Interviewer: The target is a flavodoxin-like domain-containing protein from Eubacteriales, possibly just one domain of it: MRVLIAYASKTGNTEECANKIKGFMKTETVDLINLKKQSRVDLNQYDKVVIGTPLYMGQPARQFKSFLDKNASELMSKEMYLYVCGLARGQEGIDLLQKQVSPKLFDHASFVGQLGGDVHLQKLNPIYKWMMKKILAESKPNLGLMLEEIEKFASEIES

The starting design is a 90-residue minibinder: HPKDLTEEDREYLREMGREILEIENPVLAVFELMDLIEDYAYDITPKAKRETKSFAESAIEILKRNASPDNEDAKELIEVAEELIKELFG

Computed backbone of the complex, before any changes:
Amino acid sequence: MRVLIAYASKTGNTEECANKIKGFMKTETVDLINLKKQSRVDLNQYDKVVIGTPLYMGQPARQFKSFLDKNASELMSKEMYLYVCGLARGQEGIDLLQKQVSPKLFDHASFVGQLGGDVHLQKLNPIYKWMMKKILAESKPNLGLMLEEIEKFASEIES
Amino acid sequence: HPKDLTEEDREYLREMGREILEIENPVLAVFELMDLIEDYAYDITPKAKRETKSFAESAIEILKRNASPDNEDAKELIEVAEELIKELFG
Repeated sequence: MRVLIAYASKTGNTEECANKIKGFMKTETVDLINLKKQSRVDLNQYDKVVIGTPLYMGQPARQFKSFLDKNASELMSKEMYLYVCGLARGQEGIDLLQKQVSPKLFDHASFVGQLGGDVHLQKLNPIYKWMMKKILAESKPNLGLMLEEIEKFASEIES
Repeated sequence: HPKDLTEEDREYLREMGREILEIENPVLAVFELMDLIEDYAYDITPKAKRETKSFAESAIEILKRNASPDNEDAKELIEVAEELIKELFG
């Protein structure tokens, strides 16, 4: 079985999740692709496709949206998994992502996970930094990747 | 190797620019604009920098004009965007 993990990442949270998911997977061959660097992917060689994105202002990365739009038909024929990174943990983050994915594709996903996220203000460009400062001024979110959720997500792929 | 903008890049920027300018929330519009142009900010030729800068400045000026004078968040973000455009593109 070949698994693709395609991710869009701004500060590295989504990329780190991709690496950790792969690290928990024991039996399958896993390729990682950064959608900010490679927008075209031949899906024919993969049995399972994992797609990951951060959320900023309730919006997934453009590369995530574009990947889903361009590959919607082919993804319907694959085992598909979605993950989101960000400060809106648990079902809140999943609900936000659901608003941004076509219902047909979202319902097709075998599992959708919210894997946590950290704030790396020093790594954010000024636009994202401005936004994150506004959020942090209004709330005190729980920070950090959720390793238990990441391990669970990896086991769902391999189940 | 620094890259020029392709004709595909120019067409994409024009299309996305039109969509961004239709976004009702000015803070979201500025955010989407700056996220878009960041993809064209690195490892590009001086010509590509000038083209992308011109696109960004034209779009931000329209967003600035369209934003309500009372929208403090949009004003703040536009100032941040203007400074970032200078930093990225000279």

Where does it sit on the target?

Designer: Every structure and outcome here is computed, so treat each as a plausible guess and none as a measurement. The target offers a largely hydrophobic patch of Y56, M57, P126, I127, Y128, W130 and M131, along with polar Q59 and N125 and positively charged K10, R62 and K134. The binder meets it with helices 2 and 4. Each variant is built on the best design so far, the incumbent, and compared with it.

Interviewer: What does F31I do in the binder's helix 2?

Designer: It is predicted to be severely damaging. F31 lies against the target's Y56, M57, I127, Y128 and M131, and with isoleucine the binder cannot be placed reliably. Presumably a shorter side chain, branched near the backbone, fills this space poorly despite being hydrophobic.

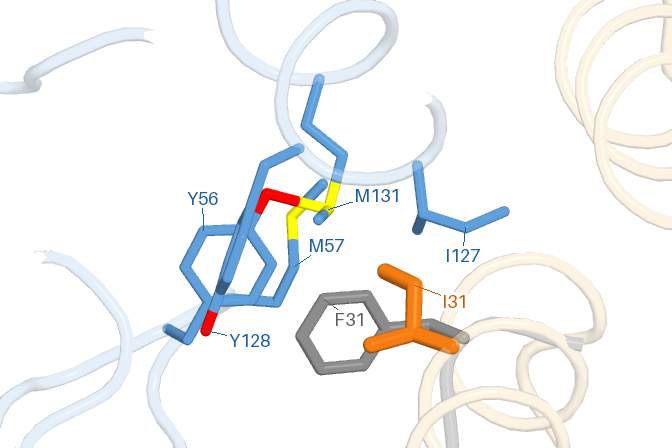
F31I, with the old side chain in gray, the new one in orange, and target Y56, M57, I127, Y128 and M131 in blue. Only one of the repeated predictions is pictured each time, with dashes for its possible hydrogen bonds; the text goes by what most predictions agree on, which may be fewer bonds.

Interviewer: And V27I+D35L+L36T+E38Y, along the same helix?

Designer: That is far inferior by the score, with no dependable binding mode. In the incumbent, D35 forms salt bridges with target K10 and R62, and E38 hydrogen-bonds to target N125. Binder V27 touches target M57 and W130, and binder L36 touches target R62. Removing the acids may be the trouble, but no edit is isolated.

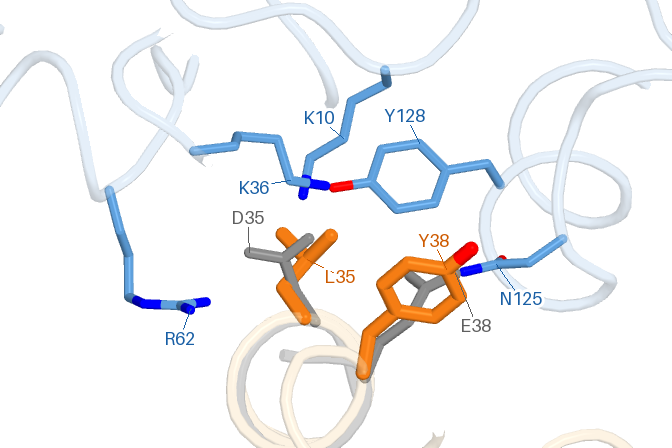
D35L and E38Y laid onto the earlier pose, near target K10, R62, N125 and Y128.

Interviewer: What about D39Y alone?

Designer: It is computed to be highly unfavorable. D39, on helix 2, pairs with target R62, and with tyrosine the binder's placement becomes uncertain. Lost charge, added bulk or both could be responsible.

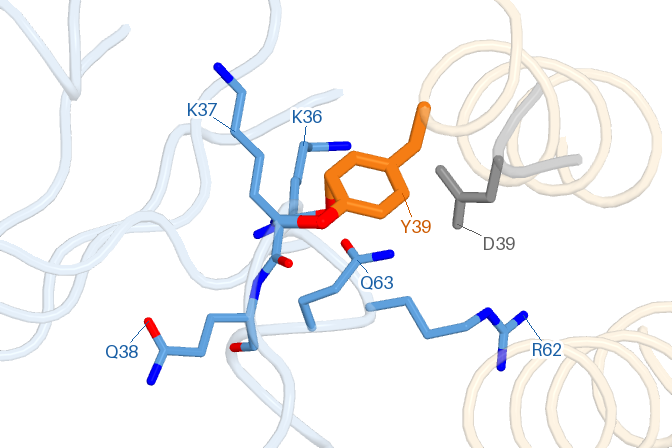
D39Y beside target K36, R62 and Q63.

Interviewer: How does L84Y fare in helix 4?

Designer: It is superior by the score and becomes the incumbent. Leucine rests on target P126, while tyrosine reaches target N125 as well, although binder V80 loses touch with target I127. Aromatic rings often stack well on proline, which may explain the gain.

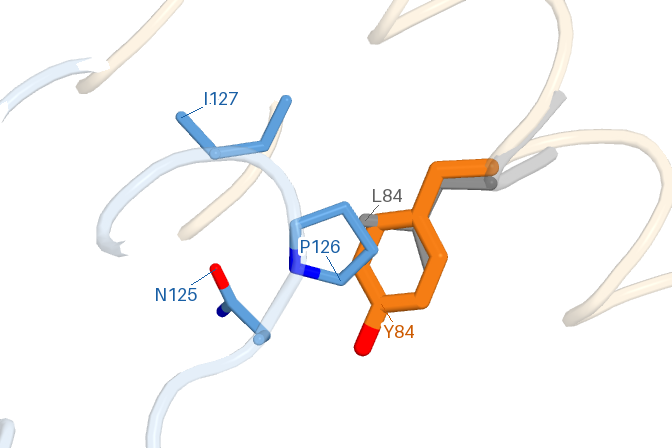
L84Y with target N125, P126 and I127.

Interviewer: With Y84 in place, what does M34Q do?

Designer: It is predicted to be damaging. M34, on helix 2, leans on target I127. Glutamine keeps that contact and adds hydrogen bonds to target N125 and Y128. However, binder D35 trades its salt bridge with target R62 for a backbone hydrogen bond, and binder L28 leaves target M57. The new bonds apparently do not repay such losses.

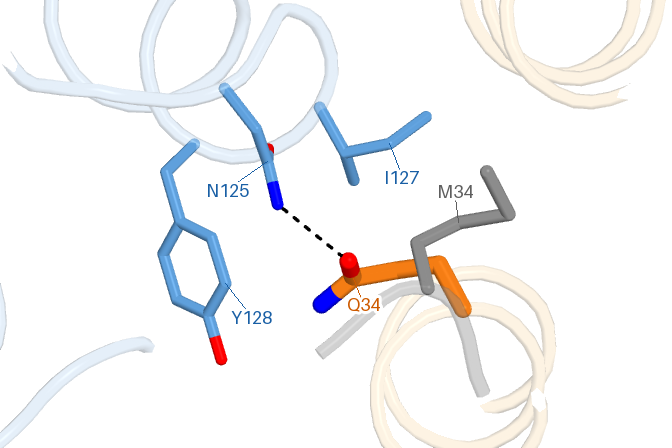
M34Q with target N125, I127 and Y128.

Interviewer: What happens with L28F+E38D+L77P+Y84L?

Designer: The set is computed to be strongly unfavorable. F28 keeps leucine's partners, but the shorter D38 hardly reaches target N125, P77 loses target I127, and L84 exchanges target N125 for I127. Binder D39 also parts from target R62. Proline may distort helix 4, though the blame could be shared.

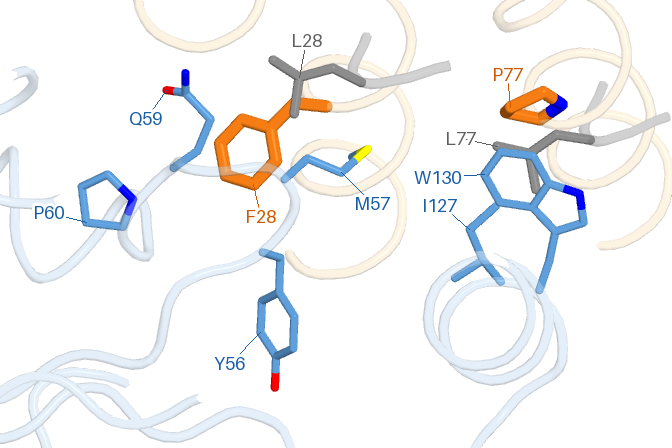
L28F and L77P near target M57, Q59, I127 and W130.

Interviewer: And A67V?

Designer: It is predicted to be tolerated, with no real change, so the incumbent stays. This binder loop position has no lasting contact with the target as either residue.

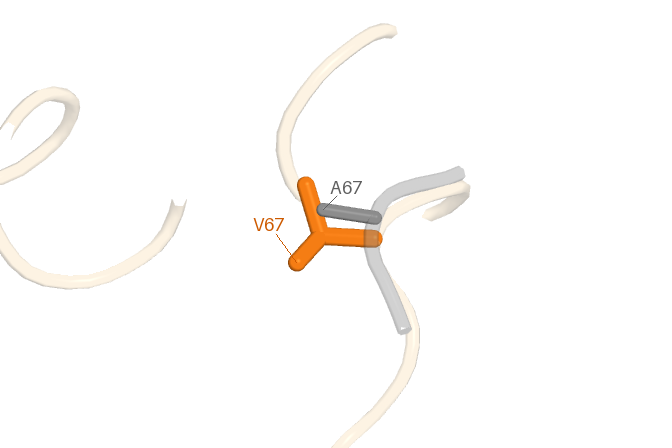
A67V, with no target residue close enough to draw.

Interviewer: How about V27M+D35Q+E76Q+Y84M?

Designer: By the score it is far inferior, and no trustworthy complex emerges. Neutral amides replace the acids that pair with the target, D35 with its R62 and E76 with its K134. Methionines replace the side chains resting on target M57 and P126. Charge loss is a plausible cause, but it cannot be separated from altered packing.

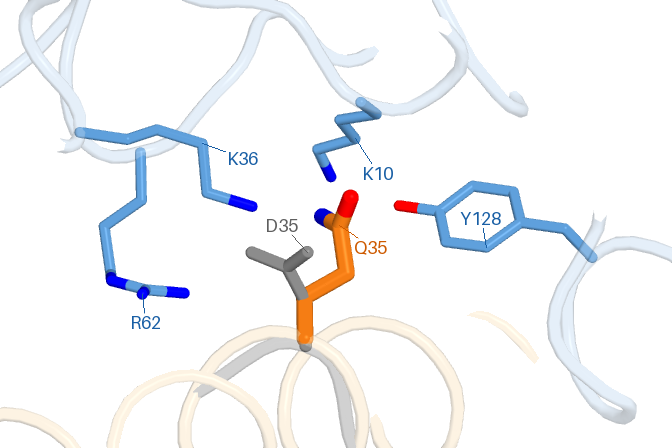
D35Q laid onto the earlier pose, with target K10, K36, R62 and Y128.

Interviewer: What comes of L28E+F31Y+D73M?

Designer: This is predicted to be very damaging. E28 gains a salt bridge with target K65 but leaves target M57. Y31 keeps target Y128 and M131 while losing M57, I127 and W130, and M73 cannot pair with target K134. The new charge pair seems a poor exchange for all that.

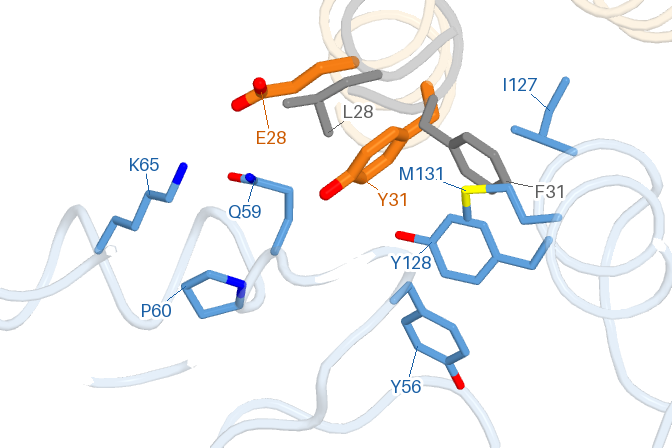
F31Y and L28E among target Q59, K65, I127, Y128 and M131.

Interviewer: And L28F+E32Y+D35A+A81G?

Designer: It is computed to be markedly unfavorable, and the binder shifts on the target. Y32 hydrogen-bonds to target Q59, but the salt bridges from binder E32 to target K10, and from binder D35 and D39 to target R62, disappear. F28 retains only target M57, and position 81 grazes target I127 either way. The lost acids may help hold helix 2 in place.

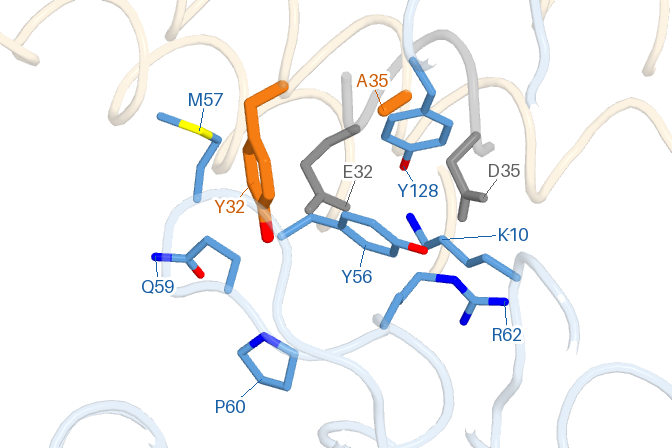
D35A and E32Y near target K10, Q59, R62 and Y128.

Interviewer: What about Y12E+V27I+F31D+T45S?

Designer: It is inferior by the score. E12, on helix 1, turns a hydrogen bond with target R62 into a salt bridge, and D31 pairs with target K10. Yet D31 keeps only M131 of phenylalanine's target partners, which is probably the cost. I27 preserves valine's contacts, and loop position 45 has no steady ones.

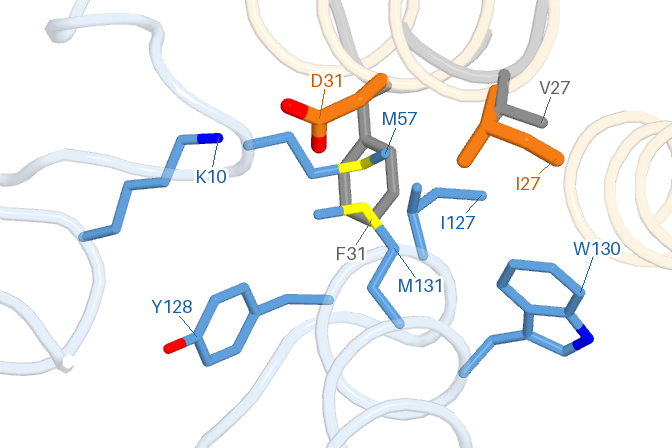
F31D and V27I with target K10, M57, W130 and M131.

Interviewer: How does L28I+F31M+K47E+V80I do?

Designer: It is predicted to be advantageous, and all four edits carry forward. M31 nestles against target Y56, M57, I127, Y128 and M131, suggesting that a flexible, unbranched chain can stand in for the ring. I28 keeps target M57 and Q59, while I80 adds target W130 to its contact with P126. Position 47, on helix 3, does not engage the target. No single edit can take the credit.

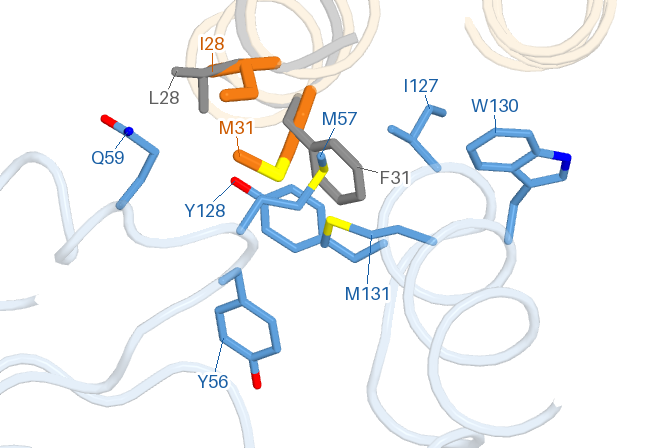
F31M and L28I among target Y56, M57, Q59, I127, Y128 and M131.

Interviewer: What does R18E do on that background?

Designer: It is about level by the score and is not kept. Neither charge at this helix 1 position makes a persistent contact with the target.

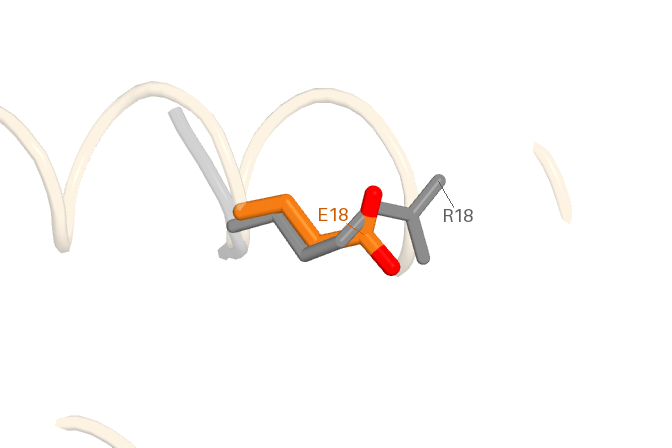
R18E, with no target residue near enough to show.

Interviewer: And D35F?

Designer: That edit is computed to be severely unfavorable, leaving the binder without a reliable placement. D35 bridges target K10 and R62 while lying against target Y128. Phenylalanine is bulkier and cannot pair with either charge. As a lone edit, it gives the clearest sign that a small acid suits this spot.

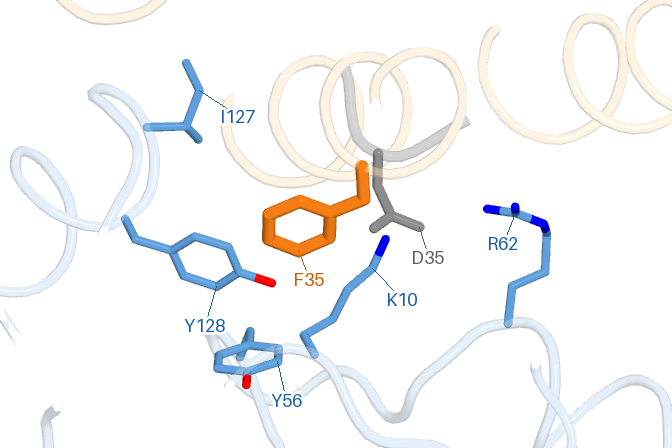
D35F beside target K10, Y56, R62 and Y128.

Interviewer: What happens with I28A+M31R+L77E?

Designer: It is predicted to be heavily damaging, and the docking is again uncertain. Alanine trims the side chain that meets target M57 and Q59. The other edits put charges where binder M31 and L77 cover target I127 and its hydrophobic neighbors. Burying charge is generally costly and may contribute here.

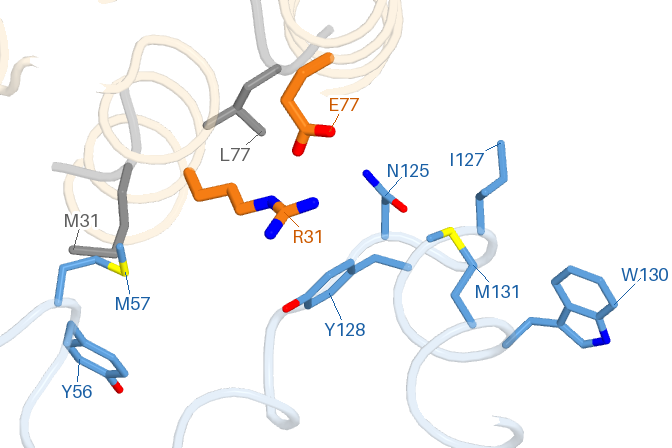
M31R and L77E near target M57, I127, Y128, W130 and M131.

Interviewer: How about V27I+E32Q+E87K?

Designer: This variant is computed to be favorable and takes over as the incumbent. V27 has only a glancing contact with target M57 and W130 at this stage, and the larger isoleucine settles against both. Q32 hydrogen-bonds to target Q59, which E32 only brushes. Position 87 has no steady target partner, so the helix 2 edits are the likelier contributors, though neither is isolated.

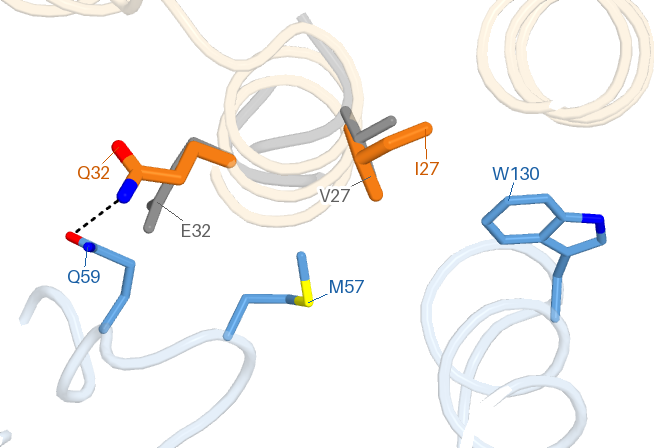
V27I and E32Q with target M57, Q59 and W130.

Interviewer: And V30S+D35M+E38Y+Y84E?

Designer: It is far inferior by the score, with no credible arrangement of the complex. The edits replace V30, which touches target I127, and Y84, which covers target N125, P126 and I127. They also remove the acids that meet target K10, R62 and N125. Losing D35 fits the earlier pattern, but any of these could matter.

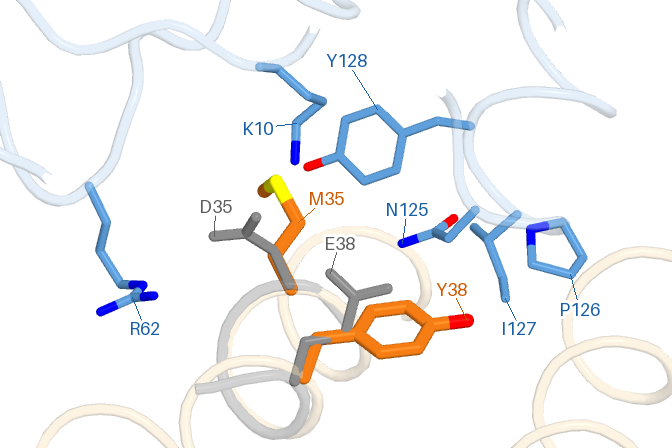
D35M and E38Y laid onto the earlier pose, near target K10, R62, N125 and Y128.

Interviewer: What does E76A do?

Designer: It is predicted to be tolerated, without a clear gain, so E76 stays. Alanine gives up a hydrogen bond and most of the packing with target W130, and binder Q32 loses its bond to target Q59. The contacts do not explain why this costs so little.

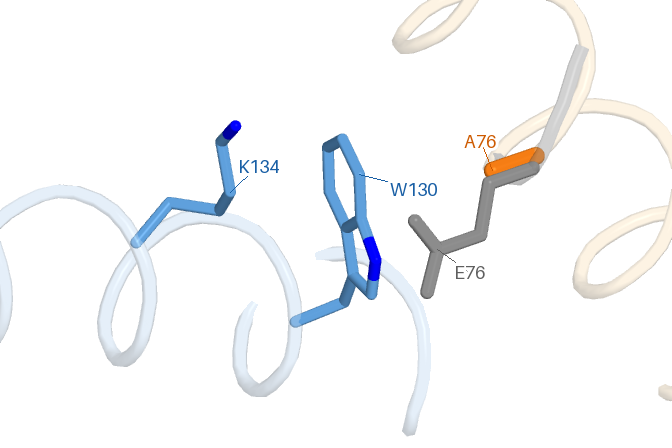
E76A beside target W130 and K134.

Interviewer: Which design is best overall?

Designer: The one carrying V27I+L28I+F31M+E32Q+K47E+V80I+L84Y+E87K. It is far superior to the start by the score, and its interface is predicted with confidence.

Its sequence is: HPKDLTEEDREYLREMGREILEIENPIIAVMQLMDLIEDYAYDITPEAKRETKSFAESAIEILKRNASPDNEDAKELIEIAEEYIKKLFG

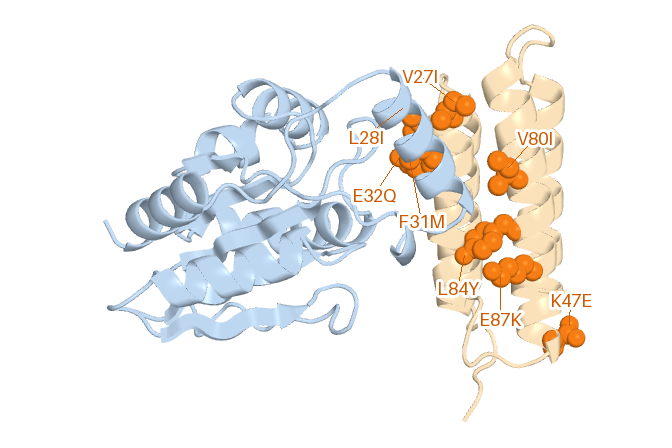
The final complex, with the target in pale blue, the binder in pale orange and side chains that differ from the start as orange spheres.

Interviewer: So what does this target want from a binder?

Designer: The predictions favor a hydrophobic center with acids beside it. At binder position 31, they prefer methionine or phenylalanine against target M57, I127, Y128 and M131. Around it, binder I27 and I28 cover target M57, while binder V30, M34, L77 and I80 cover target I127, the last two also reaching W130. Tyrosine at binder position 84, over target N125 and P126, is the only gain traced to a single edit.

On the polar side, they favor aspartate at binder position 35, facing target K10 and R62, and at 39, facing R62. Binder E38 and Q32 supply hydrogen bonds to target N125 and Q59, respectively, though the latter bond looks dispensable, as does binder E76.

The predictions argue against aromatics at binder positions 35 and 39, isoleucine at 31 and glutamine at 34. Less certainly, since these come in combinations, they discourage other neutral residues at 35, tyrosine at 31, proline at 77 and charges on the hydrophobic face. An added hydrogen bond or salt bridge is not expected to help if it displaces the central packing or the aspartates' pairing with target R62.